# Minibinder variants against an immunity protein 63 domain

A phenylalanine flanked by an aspartate and an arginine marked the modelled binding site on the target, a bacterial immunity protein 63 domain-containing protein. Every structure and binding outcome described here came from prediction rather than measurement.

Target sequence: MKTLAEIEAEVARLSERIAAPGNAYPTFGYSADFARPHIEIGGGQYHYVAVERGTEVFRKSTSDLDELLYWIFDGVTFSMACAYELEHRIPGQDFRRLMFSKRVELLTSIDPDMGRRGKEQIAETLRNAPFNDDRA

Starting 64-residue minibinder: MNLIEILFRLKAELKHEGIEITNEQASEILRKKLGIDNKIVEDMLKLEDELNDIVKEIKEILGI

Predicted starting complex, target first:
């Protein structure tokens, strides 16, 4: 298993591929509270965790580093895609179109496998909630 | 959208209007205005409308 320091270094390296801002990262080994995600290692697993006002509200665990990295960059690219969509908003269009497209672009730039996985997750979302430009 | 994503979206919308807030401030706004403390929101378009209303209210309070 990788150490917290090794994971932080790998995240920094991959983040350069998309010029991710430092405030988009999780914290490593400690909680900053207020829904900011953080990474823990324990019980032979990596943990992706969030705490809100002292209460744990989110936890995902894996022994697979690639899975952990996907969870991290799923969050980072969500943040970056939000900023992108707001800056380039197209009136009369469902805002998710630009946001989802940008997330896939960013994930693919990090790792093609992340891009494919992002597309699959978006396809599932759209099956349940198709794009709707009539509300935009 | 989970709480992590909702918080990021609110911060991004405010930053787009030139208003920077901390995670703690965003958490407080979400709790007070929407009652969100540990929810997953499925209807992203409805959530976006609610966040836009919050942003408008904040701009009015700040006089911008």

That phenylalanine, target Phe95, met the binder's first and third helices. The first helix also ran along target Phe78, Cys82 and Leu86 and reached the loop from Phe34 to Pro37, while the second faced target Phe34, Glu52 and Arg53. All mutations were in the binder, and each variant was built on, and compared with, the best design so far.

## 1. Ile4 to Trp and Leu7 to Ile

Both mutations lay in the first helix, where Ile4 rested against target Ala35, Pro37, Ala50 and Phe58, and Leu7 grazed target Phe34 and Ala35. With Trp4 and Ile7, the binder was predicted to bind more tightly, and both were carried forward.

Trp4 lay along target Ala35, Arg36 and Pro37, while Ile7 remained marginal. The broad indole probably suited this loop, although the variant did not separate the two mutations.

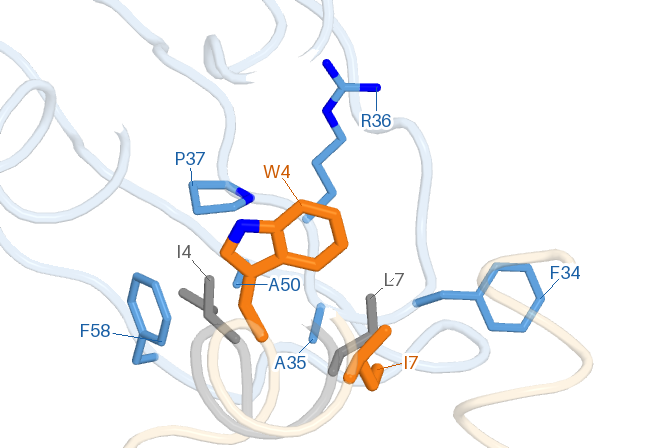
Ile4 to Trp and Leu7 to Ile, with old side chains gray, new ones orange, and target Phe34 to Pro37, Ala50 and Phe58 blue. Each close-up shows one of several predicted models, with close polar atoms joined by dashes; the description keeps to bonds found in a majority of the models.

## 2. Leu3 to Lys

Leu3, in the first helix, touched target Ala35 and Glu52. Once lysine was introduced, the modelled interaction strengthened, and the mutation was kept. Lys3 retained the Ala35 contact and formed a salt bridge with Glu52, suggesting that a positive charge complemented this carboxylate better than hydrocarbon alone.

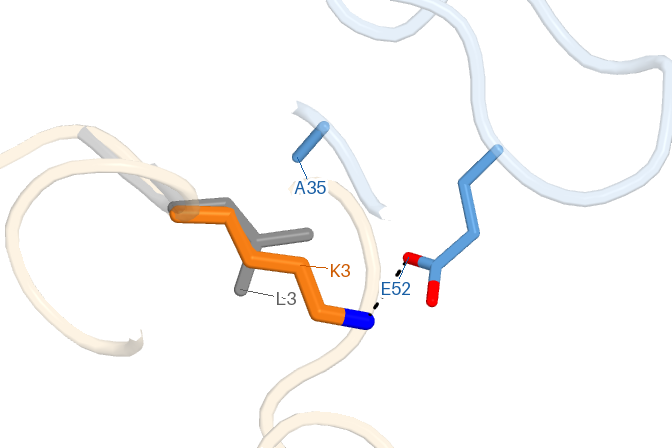
Leu3 to Lys beside target Ala35 and Glu52.

## 3. Trp4 to Asp and Glu48 to Phe

Trp4 covered target Ala35 to Pro37, and Glu48, in the third helix, paired with target Arg89 and touched Phe95. With aspartate and phenylalanine in their respective places, the binder was expected to bind far worse. No reliable pose emerged. Losing the aromatic surface, the salt bridge or both could have been responsible.

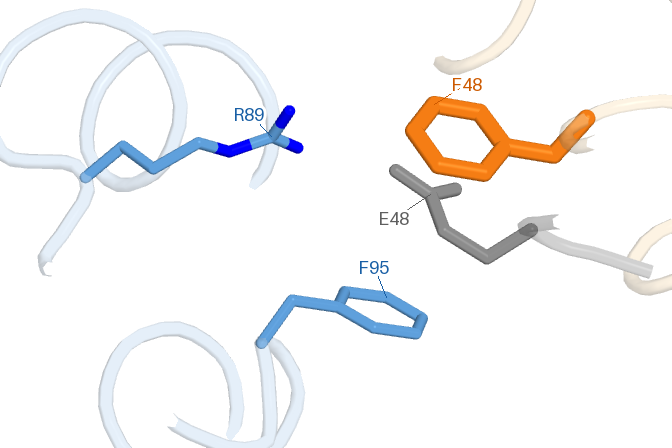
Glu48 to Phe near target Arg89 and Phe95, with the variant laid onto the earlier pose.

## 4. Trp4 to Tyr

Tyrosine replaced the tryptophan lying against target Ala35, Arg36 and Pro37. As a result, predicted affinity decreased. Tyr4 reached the same residues, so its contacts did not explain the difference, although its smaller ring may have covered them less fully. Binder Phe8 also lost contact with target Asn23.

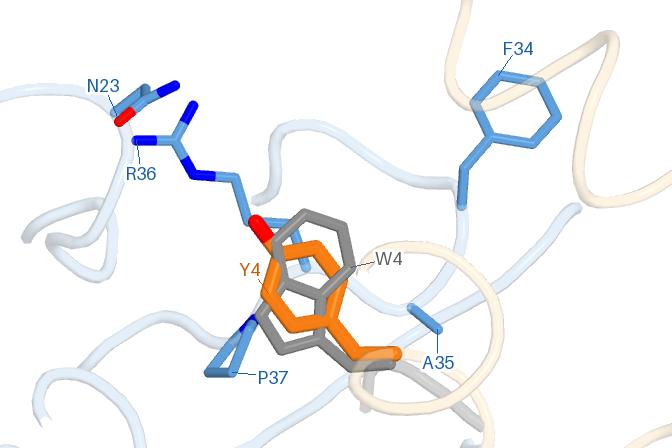
Trp4 to Tyr with target Asn23 and Phe34 to Pro37.

## 5. Arg9 to Gln and Glu24 to Ala

Arg9, in the first helix, formed a salt bridge with target Glu85 and touched Cys82 and Phe95, close to the like-charged Arg89. Glu24, in the second, leaned on target Phe34. The variant carrying Gln9 and Ala24 was computed to bind far worse.

Ala24 still touched target Phe34, whereas Gln9 kept only Cys82. This pointed to the loss of arginine's charge and reach, without excluding a contribution from position 24.

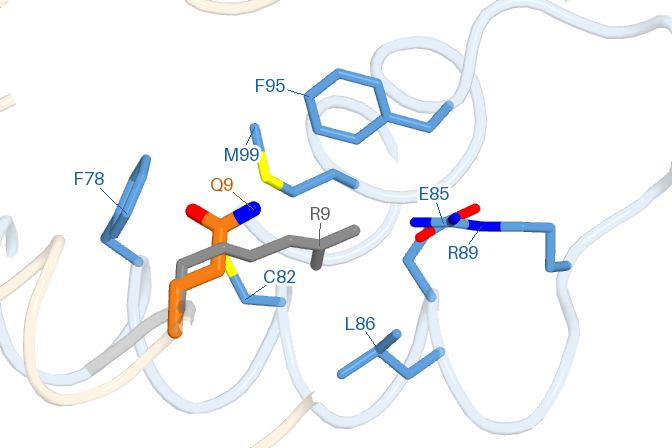
Arg9 to Gln among target residues including Cys82, Glu85, Arg89 and Phe95.

## 6. Arg9 to Val and Ser27 to Lys

Arg9 bridged to target Glu85, while Ser27, in the second helix, hydrogen-bonded to target Glu52. With Val9 and Lys27, predicted binding was far looser, and the binder could not be placed with confidence. Valine cannot form arginine's salt bridge, and lysine may have been too long for the serine's position, but their effects were not separated.

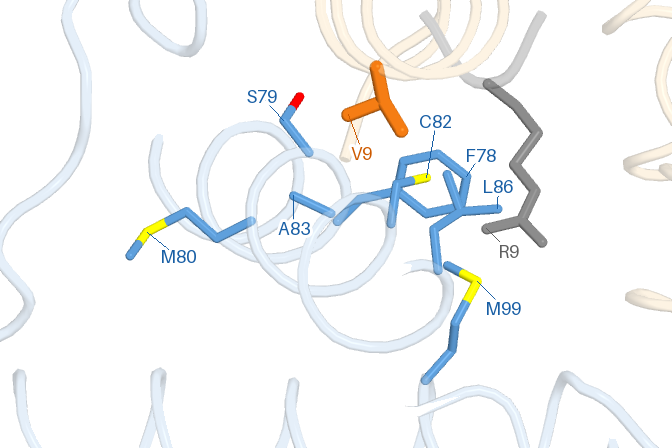
Arg9 to Val near target Phe78, Cys82 and Leu86, with the variant laid onto the earlier pose.

## 7. Glu13 to Leu and Leu45 to Pro

Glu13, in the first helix, touched target Leu86, and Leu45, in the third, met target Asp94, Phe95, Arg96 and Arg135. Once Leu13 and Pro45 were introduced, the computed interaction persisted at about the same strength, and neither was kept.

Leu13 only brushed target Leu86 and Arg89. Pro45 contacted target Arg96 and Arg135, with a backbone hydrogen bond to the latter. Proline often disrupts helices but may have been tolerated near the start of this one.

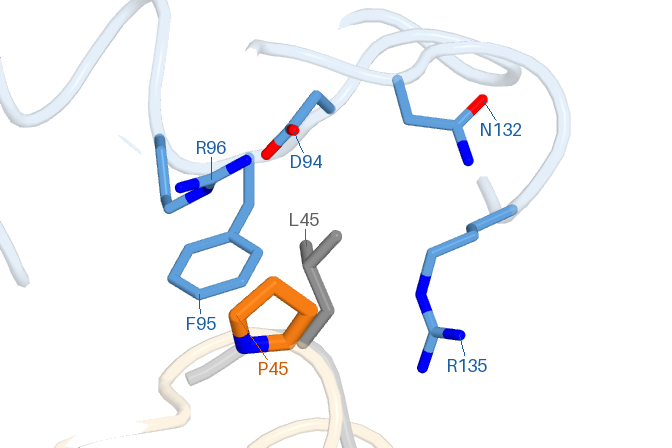
Leu45 to Pro with target Asp94 to Arg96, Asn132 and Arg135.

## 8. Phe8 to Val

Phe8, in the first helix, contacted target Asn23, Ser79 and Cys82. When it was changed to valine, the binder was predicted to bind better, and this variant became the best design so far. Val8 settled against target Phe78 and Ser79. A compact hydrophobic group plausibly fitted beside the target helix more easily than a phenyl ring.

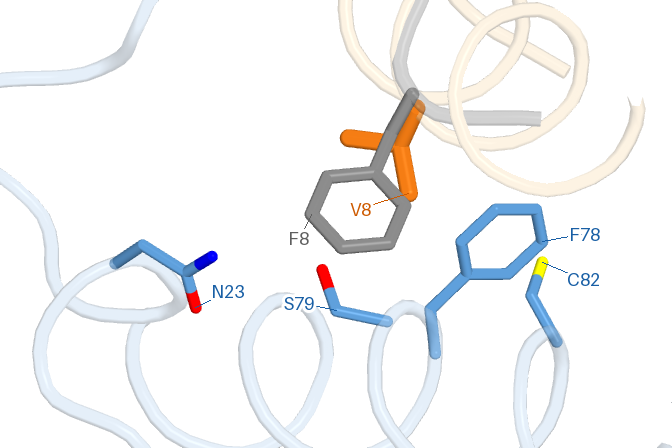
Phe8 to Val with target Asn23, Phe78, Ser79 and Cys82.

## 9. Glu5 to Leu and Glu24 to Val

Glu5, in the first helix, rested on target Phe78 near the like-charged Asp74. Glu24 touched target Phe34 and, in this design, paired with Arg53. As a result of introducing Leu5 and Val24, modelled affinity decreased.

Both new side chains kept their phenylalanine contacts. Losing the salt bridge may have outweighed any relief of repulsion, although neither mutation was examined alone.

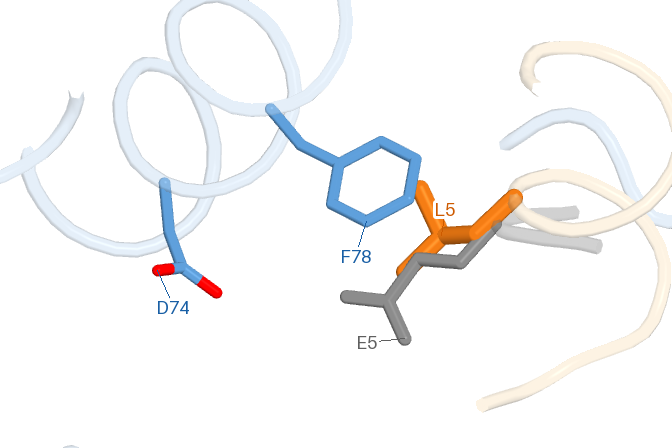
Glu5 to Leu beside target Asp74 and Phe78.

## 10. Leu45 to Trp

Leu45 sat against target Asp94, Phe95, Arg96 and Arg135, with its backbone hydrogen-bonded to Arg135. For the tryptophan variant, the prediction was weaker binding. Trp45 gained a hydrogen bond to target Asp94 and reached Ala136, but lost the Arg96 contact and the backbone bond. Its bulk probably altered how this part of the helix was seated.

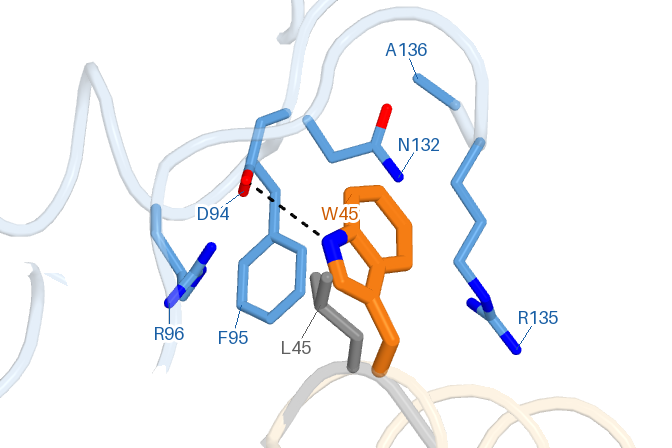
Leu45 to Trp with target Asp94 to Arg96, Asn132, Arg135 and Ala136.

## 11. Glu28 to Tyr

Glu28, in the second helix, formed a salt bridge with target Arg53. With tyrosine there, the binder was expected to bind much like the best design so far, and the mutation was not retained. Tyr28 made no lasting target contact. The bridge appeared dispensable, perhaps because binder Glu24 also paired with that arginine.

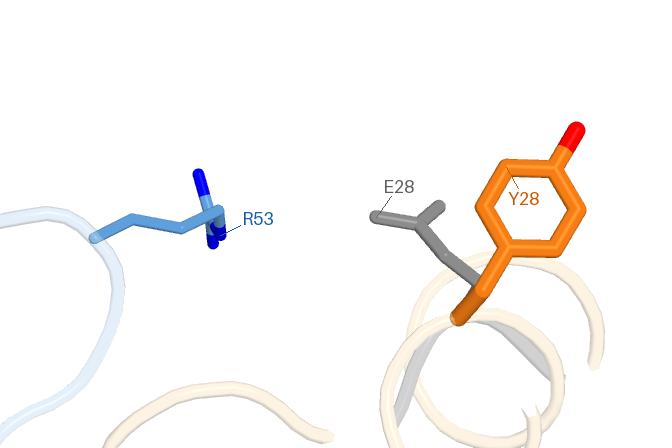
Glu28 to Tyr near target Arg53.

## 12. Trp4 to Glu

Trp4 spanned target Ala35, Arg36 and Pro37. Once glutamate was introduced, the predicted interaction weakened greatly. The binder shifted, Glu4 merely grazed target Phe58, and binder Lys3 left target Ala35. A carboxylate, which is costly to remove from water, was probably a poor substitute for a broad nonpolar face.

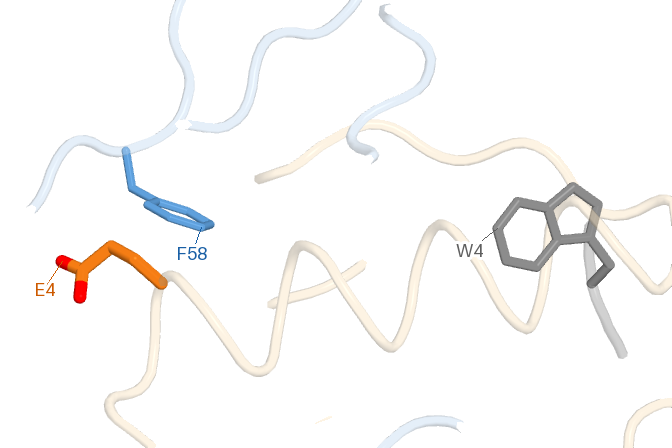
Trp4 to Glu near target Phe58, with the earlier binder laid onto the new pose.

## 13. Arg9 to Leu and Ala12 to Lys

Arg9 engaged target Cys82, Glu85 and Phe95, while Ala12, a helical turn away, lightly touched target Cys82 and Leu86. When they became leucine and lysine, respectively, the binder was computed to bind far worse.

Leu9 met target Phe78, Phe95 and Met99, and Lys12 took over the bridge to target Glu85, close to Arg89. That target arginine now paired with binder Glu13 instead of Glu48. Relocating the positive charge apparently could not replace the original arrangement, though either mutation may have caused the loss.

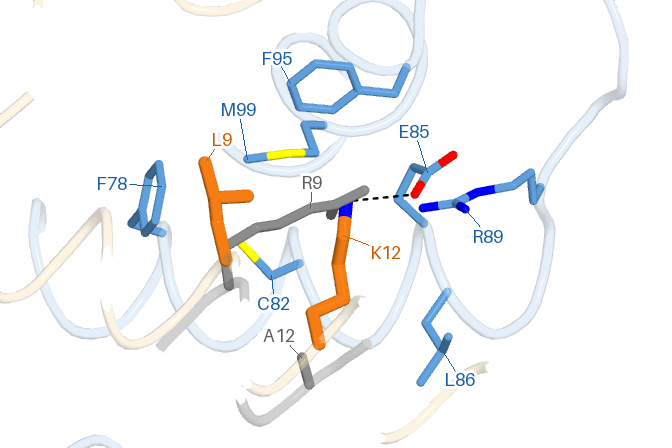
Arg9 to Leu and Ala12 to Lys among target residues including Phe78, Glu85, Arg89 and Phe95.

## 14. Leu45 to Lys

Lysine replaced the leucine adjoining target Asp94 to Arg96 and Arg135. Predicted affinity roughly held, and leucine was retained. Lys45 formed a salt bridge with target Asp94 and a hydrogen bond to the Asn132 backbone, but gave up Phe95 and Arg135. The gains and losses seemed to cancel.

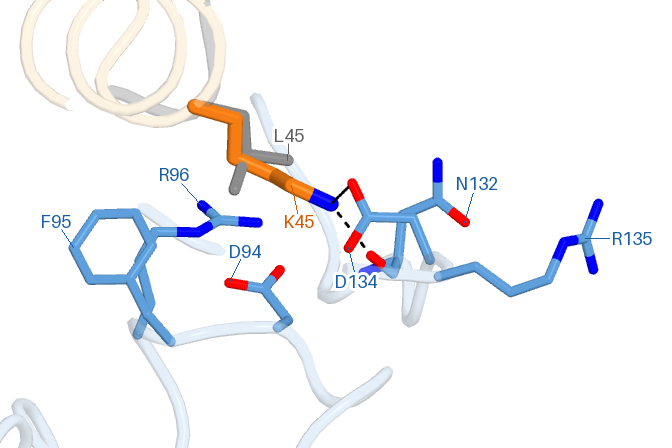
Leu45 to Lys with target Asp94 to Arg96, Asn132, Asp134 and Arg135.

## 15. Leu45 to Ile

The same leucine, with its contacts to target Asp94 to Arg96 and Arg135, was changed to isoleucine. This variant was modelled as binding about equally well and was not carried forward. Ile45 still touched target Phe95, Arg96 and Arg135, which apparently sufficed without the Asp94 contact or the backbone hydrogen bond.

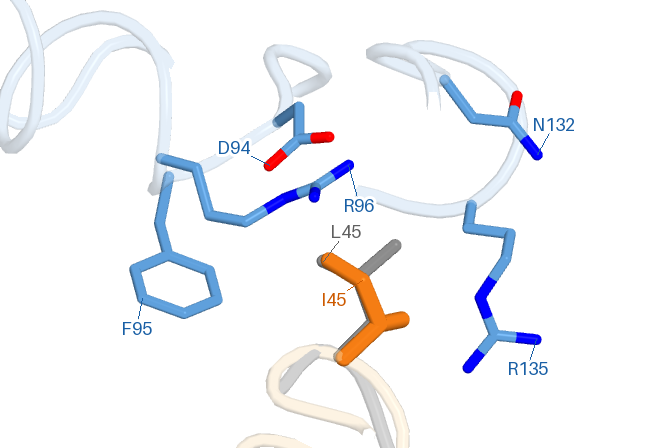
Leu45 to Ile with target Asp94 to Arg96, Asn132 and Arg135.

## 16. Trp4 to Leu

Trp4 lay across target Ala35, Arg36 and Pro37. With leucine in its place, the binder was predicted to bind more loosely. Leu4 kept target Ala35 and Pro37 but missed Arg36, and binder Asn2 and Lys3 lost target Phe58 and Ala35, respectively. Hydrophobicity without the indole's breadth seemed insufficient to match tryptophan.

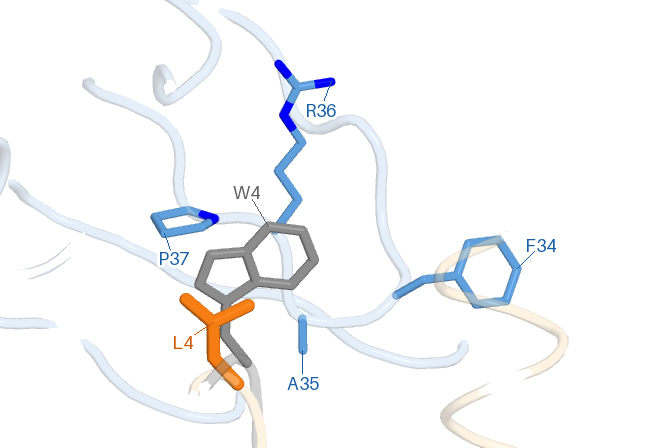
Trp4 to Leu beside target Phe34 to Pro37.

## 17. Glu48 to Asp

Glu48 paired with target Arg89 and rested against Phe95. Once aspartate was introduced, the computed interaction weakened sharply. Asp48 had no stable target contact, and binder Leu45 lost target Asp94 and Phe95. A new bridge between binder Glu13 and target Arg89 did not compensate. Because the charge was unchanged, shortening by one methylene was the likely cause.

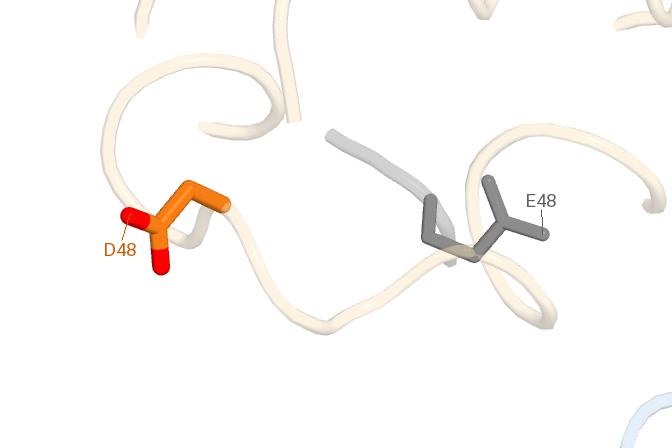
Glu48 to Asp, with the earlier binder laid onto the new pose and no target residue close enough to draw.

## The best design and what the target favored

Variant 8 was the best overall, carrying Leu3 to Lys, Ile4 to Trp, Leu7 to Ile and Phe8 to Val. It was predicted to bind far better than the starting design, with a confidently modelled interface.

Final sequence: MNKWEIIVRLKAELKHEGIEITNEQASEILRKKLGIDNKIVEDMLKLEDELNDIVKEIKEILGI

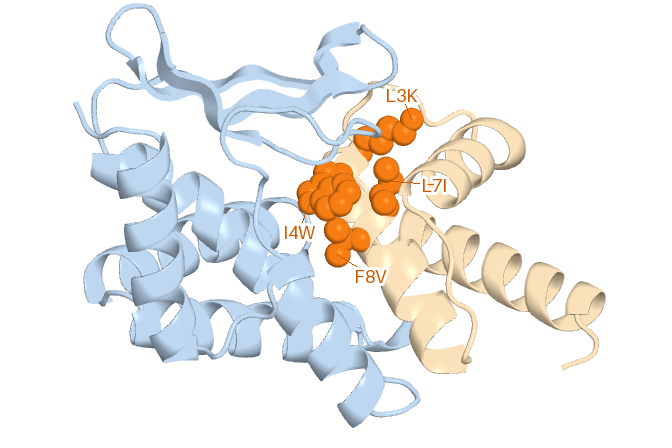
The whole final complex, with the target pale blue, the binder pale orange and side chains that differ from the start shown as orange spheres.

In the binder's first helix, the predictions favored side chains matched to the local surface. Lysine at position 3 complemented target Glu52, tryptophan at position 4 covered target Ala35 to Pro37, and a compact valine at position 8 fitted against target Phe78 and Ser79. The contribution of Ile7 was never isolated.

They also favored keeping long, charged side chains around target Phe95, with binder Arg9 reaching target Glu85 and binder Glu48 reaching target Arg89. The evidence was direct for Glu48 and less so for Arg9, which was only replaced alongside another mutation. Binder position 28 did not need its salt bridge, and position 45 accepted several side chains of moderate size.

The changes to avoid, according to these predictions, were a smaller or especially an acidic residue at binder position 4, bulky aromatics at positions 8 and 45, shortening Glu48 and probably removing Arg9. Across the series, a modelled salt bridge was not valuable in every location, and a side chain's reach could matter as much as its charge.